The target is a response regulator receiver from Chrysiogenaceae.

Target sequence: MKYHPLKLLQEMTILFAEDDPIMQDSIARILSTHFRHVLVAEDGAQAMELFNQQRPHIILLDIAMPRASGMEVATAIRQQDPDIPIIILTAHNESEHLFAAIRLRLMEYLVKPVSLDKLRSTFLHCVTELQQRGRIAVQLQSGATYNVNTQSVEWDGKEISLTRNEKSFLDFMLRHRNQVVDADRICFHIDPNHDMTNSGLRNLVYRLRSKIGNKSIVRACP

Starting minibinder: DEDLIIQILRMLAAINPLIDNLSPSEFRRKLLDKYTTDPKLKRRLKRKFREIEKKISDPEELKIRYLEVFAEELLESGGKGFPGVKPN

All structures and effects on binding here come from computed predictions, not measurements.

Sort the binder change R10A into one of three bins: predicted stronger, weaker, or unchanged. About unchanged. R10, on binder helix 1, sits near the target's like-charged K118, while alanine makes no lasting contact. Any repulsion there seems to cost little, and the starting design remains the template.

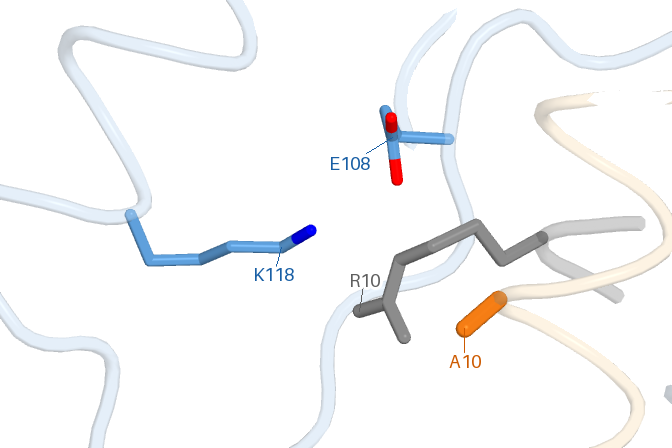
R10A near target E108 and K118, with the old side chain gray, the new one orange and target residues blue. Dashes in these pictures mark polar contacts in a single prediction; the text follows the consensus of the predictions, so the two can differ.

Up, down, or flat: predicted binding after A71V? Up. On helix 4, alanine touches only target L98, whereas valine also reaches F99 and I102, and binder L75 settles against L98 and F99. The added bulk probably covers this hydrophobic patch better. A71V enters the template.

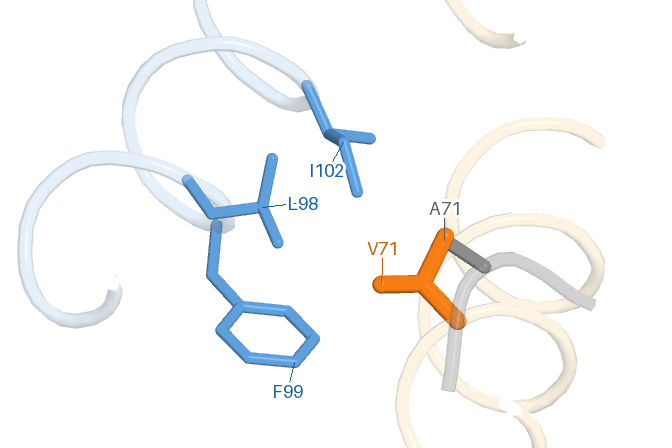
A71V beside target L98, F99 and I102.

Are E68Q and E72D together expected to reinforce the interaction? No, they are predicted to undermine it severely. Both helix 4 glutamates lie against target F99, and E68 also contacts I102 and forms a salt bridge with R103. The variant cannot be placed reliably on the target, so the lost charge and the shorter side chain both remain suspects. Neither change is kept.

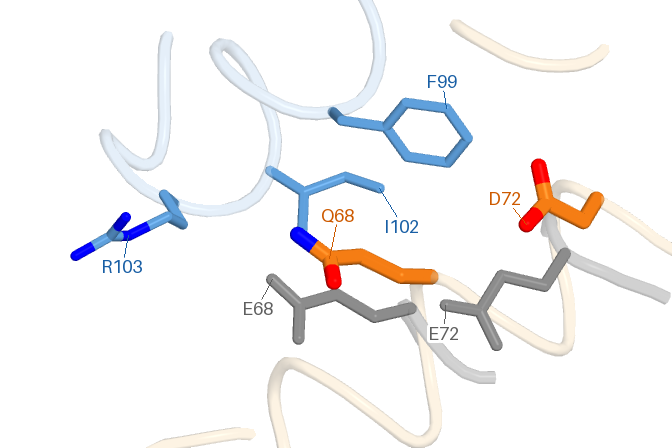
E68Q and E72D with target F99, I102 and R103.

Is L12I with L74V worth making? Probably, yes: a gain in binding is predicted. Leucine 12 on helix 1 meets only target I102, while isoleucine adds L98 and A101, suggesting that its branching fits better. Position 74 on helix 4 stays off the target. Elsewhere, binder E60 pairs with target R105 and some contacts with target N93 disappear. Neither change is tested alone, and both join the template.

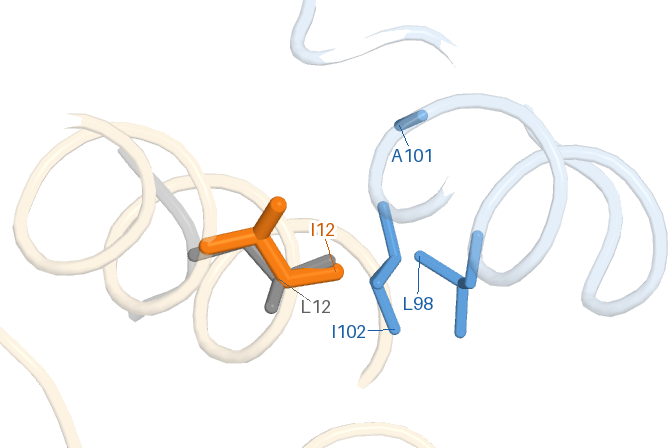
L12I beside target L98, A101 and I102.

Is the P17R variant predicted to bind more strongly than the template? Yes, more strongly. Proline only grazes target E129. Arginine lies against M107 and H125, hydrogen-bonds to H125 and forms a salt bridge with E108. These contacts plausibly explain the gain, and removing a proline may also steady helix 1. P17R is carried forward.

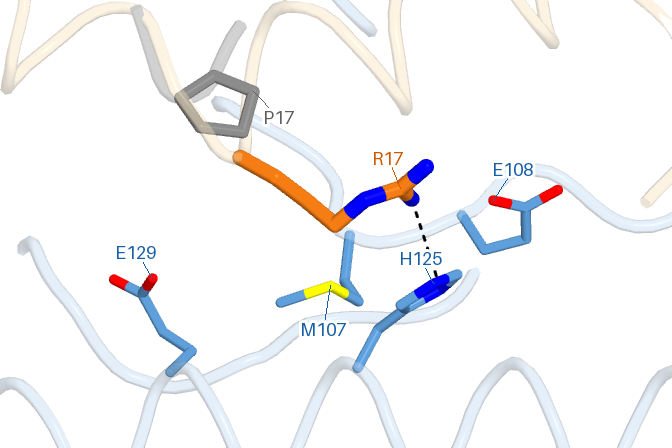
P17R with target M107, E108, H125 and E129.

Give a verdict on D20Q with E61W: tighter, looser, or the same predicted binding? Looser. D20 on helix 1 forms salt bridges with target R105 and R133, despite sitting near D83; glutamine offers only a hydrogen bond to R133. E61 on helix 4 pairs with target R103, which tryptophan merely brushes. Lost charge pairing at either site could be responsible, and the template stands.

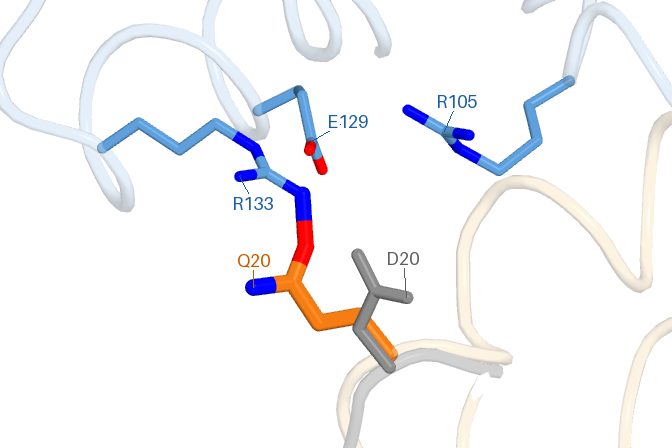
D20Q with target R105, E129 and R133.

Where does N21R with L22M belong: predicted stronger, weaker, or unchanged? Stronger. At the end of helix 1, arginine reaches target Q132 with a hydrogen bond where asparagine has no stable contact. Loop position 22 stays clear of the target with either side chain. The new bond is a plausible cause, though methionine could act indirectly. The template takes both.

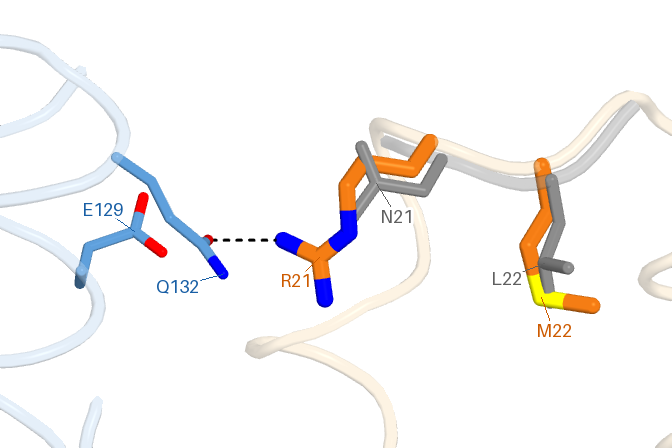
N21R and L22M with target E129 and Q132.

Does predicted binding go up, down, or stay flat after I6A and E60V? Essentially flat. I6 on helix 1 only skims target N93 and V111, and alanine still skims N93. On helix 4, E60 has no persistent contact in this template, and valine just grazes target R105. Both positions appear peripheral, and neither change is adopted.

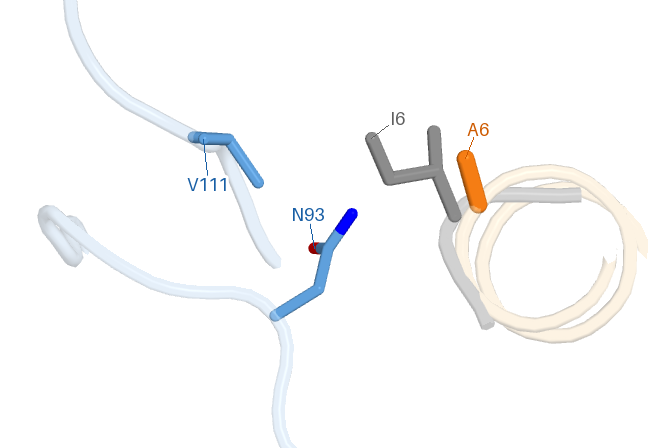
I6A near target N93 and V111.

Is the modelled interaction likely to be reinforced by I15M and I52L? Yes, likely reinforced. Neither position, on helices 1 and 3 respectively, holds a target contact before or after. Binder I19 now rests on target R105, and binder D20 lies near the like-charged target E129, but the contacts do not clearly explain the gain. Both changes enter the template.

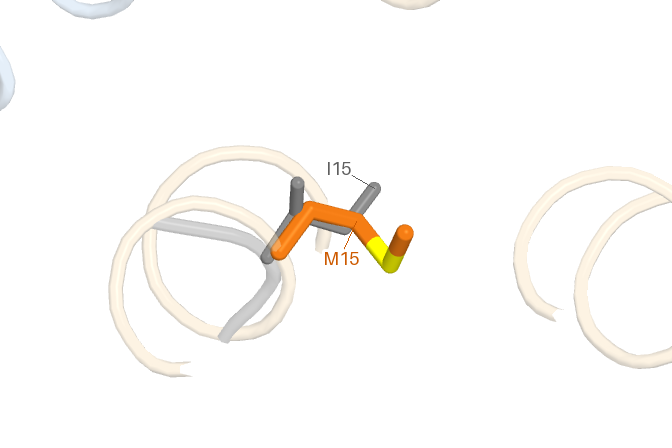
I15M, with no target residue close enough to draw.

Consider L67R for the binder: is it worth it? Probably not; binding is predicted to fall sharply. Both side chains reach from helix 4 to target I102, but arginine brings a charge to a hydrophobic spot near the target's own arginines, which is probably costly. Binder I19 also loses target R105, and binder L75 loses target F99. The template keeps leucine.

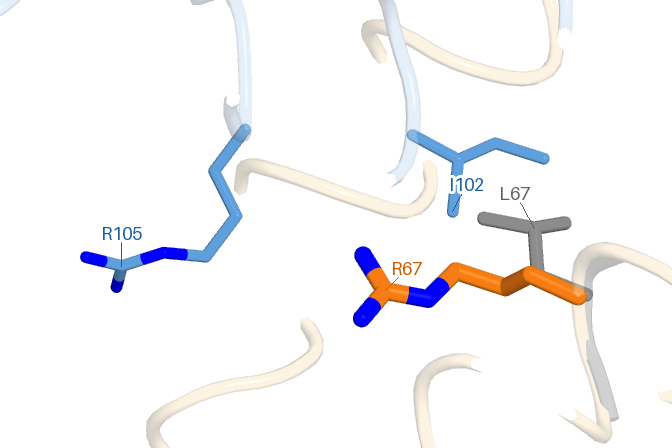
L67R beside target I102 and R105.

Is the variant with A13F and V71L a stronger predicted binder than the template? No, about equivalent. On helix 1, phenylalanine extends alanine's contact with target E108 to L106, M107 and Y109. Leucine 71 adds target I102, which valine no longer reaches in this template. Binder R17, however, loses its salt bridge with E108, so gains and losses may cancel. The template is unchanged.

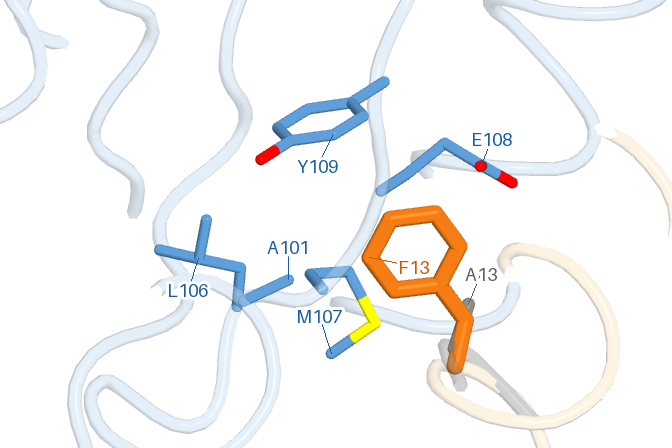
A13F with target A101, L106, M107, E108 and Y109.

Tighter, looser, or the same: what is predicted for I5V with N16F? Much looser. Both lie on helix 1, where valine retains isoleucine's contacts with target N93, S95 and L98. N16 rests on target R105 and hydrogen-bonds to the backbone of A101 and L106; phenylalanine touches I102 and R105 but cannot form those bonds. Binder I12, R17 and I19 also lose contacts. N16F is the likelier cause, though it is not isolated, and both changes are dropped.

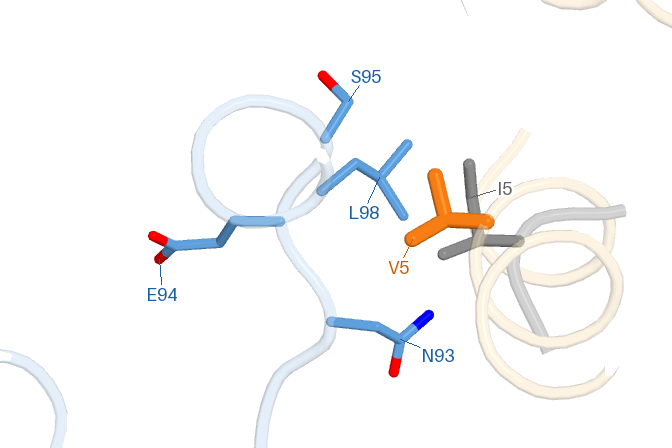
I5V with target N93, E94, S95 and L98.

Which bin fits I12E: predicted stronger, weaker, or unchanged? Weaker. Glutamate still touches target L98 and I102 but gives up A101, and binder I19 slips off target R105. Shielding a carboxylate from water on this nonpolar patch probably carries a penalty that leucine and isoleucine avoid. Isoleucine stays.

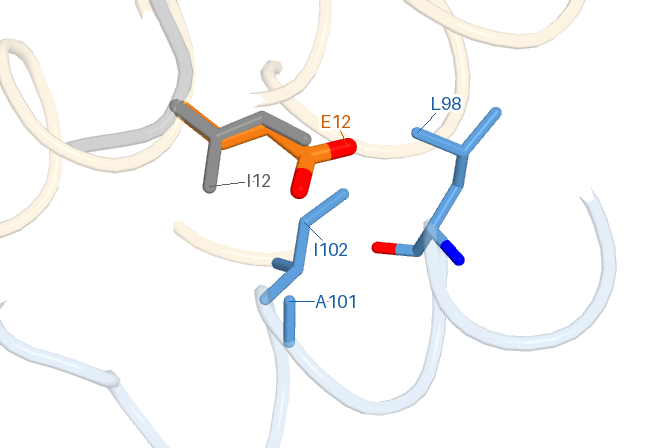
I12E beside target L98, A101 and I102.

Up, down, or flat: computed binding after I19K? Down. Isoleucine on helix 1 lies along target R105. Lysine does too, but it sets one positive charge beside another, and repulsion is the likely cost. The template retains I19.

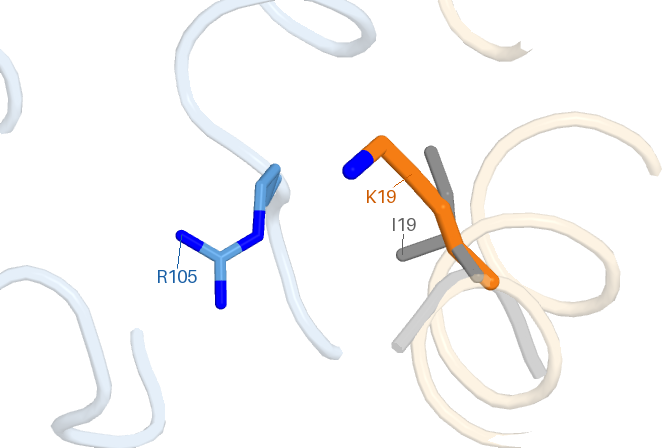
I19K beside target R105.

Are R21H and E68D likely to reinforce the interaction? No, a large loss is predicted. In this template, R21 forms a salt bridge with target E129 and a hydrogen bond with Q132; histidine hydrogen-bonds to both but lacks the bridge. The shorter D68 scarcely reaches target F99 and I102 and loses the salt bridge to R103, while binder E61 and I64 also let go of R103. Both variants that alter E68 fare very poorly, suggesting that its length and charge matter, although each carries a second change. Neither change is kept.

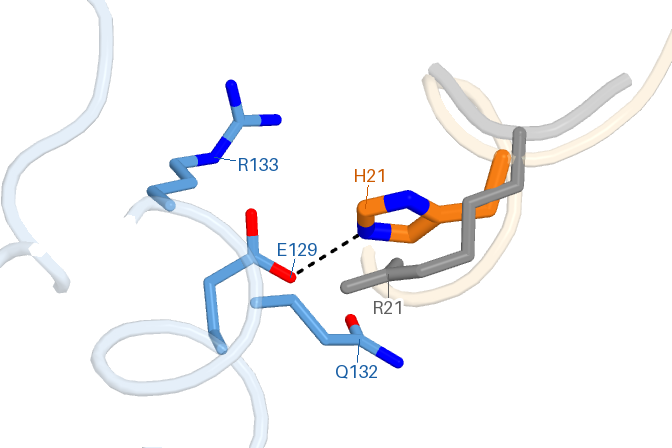
R21H with target E129, Q132 and R133.

The best design combines L12I, I15M, P17R, N21R, L22M, I52L, A71V and L74V, and is predicted to bind far better than the start, with a confidently modelled interface.

Final sequence: DEDLIIQILRMIAAMNRLIDRMSPSEFRRKLLDKYTTDPKLKRRLKRKFRELEKKISDPEELKIRYLEVFVEEVLESGGKGFPGVKPN

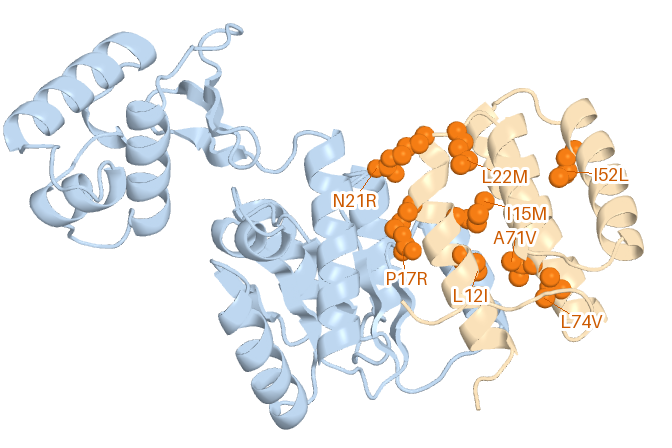
The final complex, with the target pale blue, the binder pale orange and side chains that differ from the start as orange spheres.

The predictions favor a binder that covers the target's L98, F99, A101 and I102 with nonpolar side chains: I5, I8, L9 and I12 on helix 1, and L67, V71 and L75 on helix 4. Around that patch they favor matched polar groups. Binder E61 and E68 pair with target R103, binder D20 pairs with target R105 and R133, and the amide of binder N16 bonds to the target backbone. Long, positive side chains at binder positions 17 and 21 reach target E108 and H125, and E129 and Q132, respectively.

Single changes argue against an acid at binder position 12 and a positive charge at 19 or 67. Paired changes argue, less directly, against shortening or neutralizing E68, removing the acids at 20 and 61, or placing an aromatic ring at 16.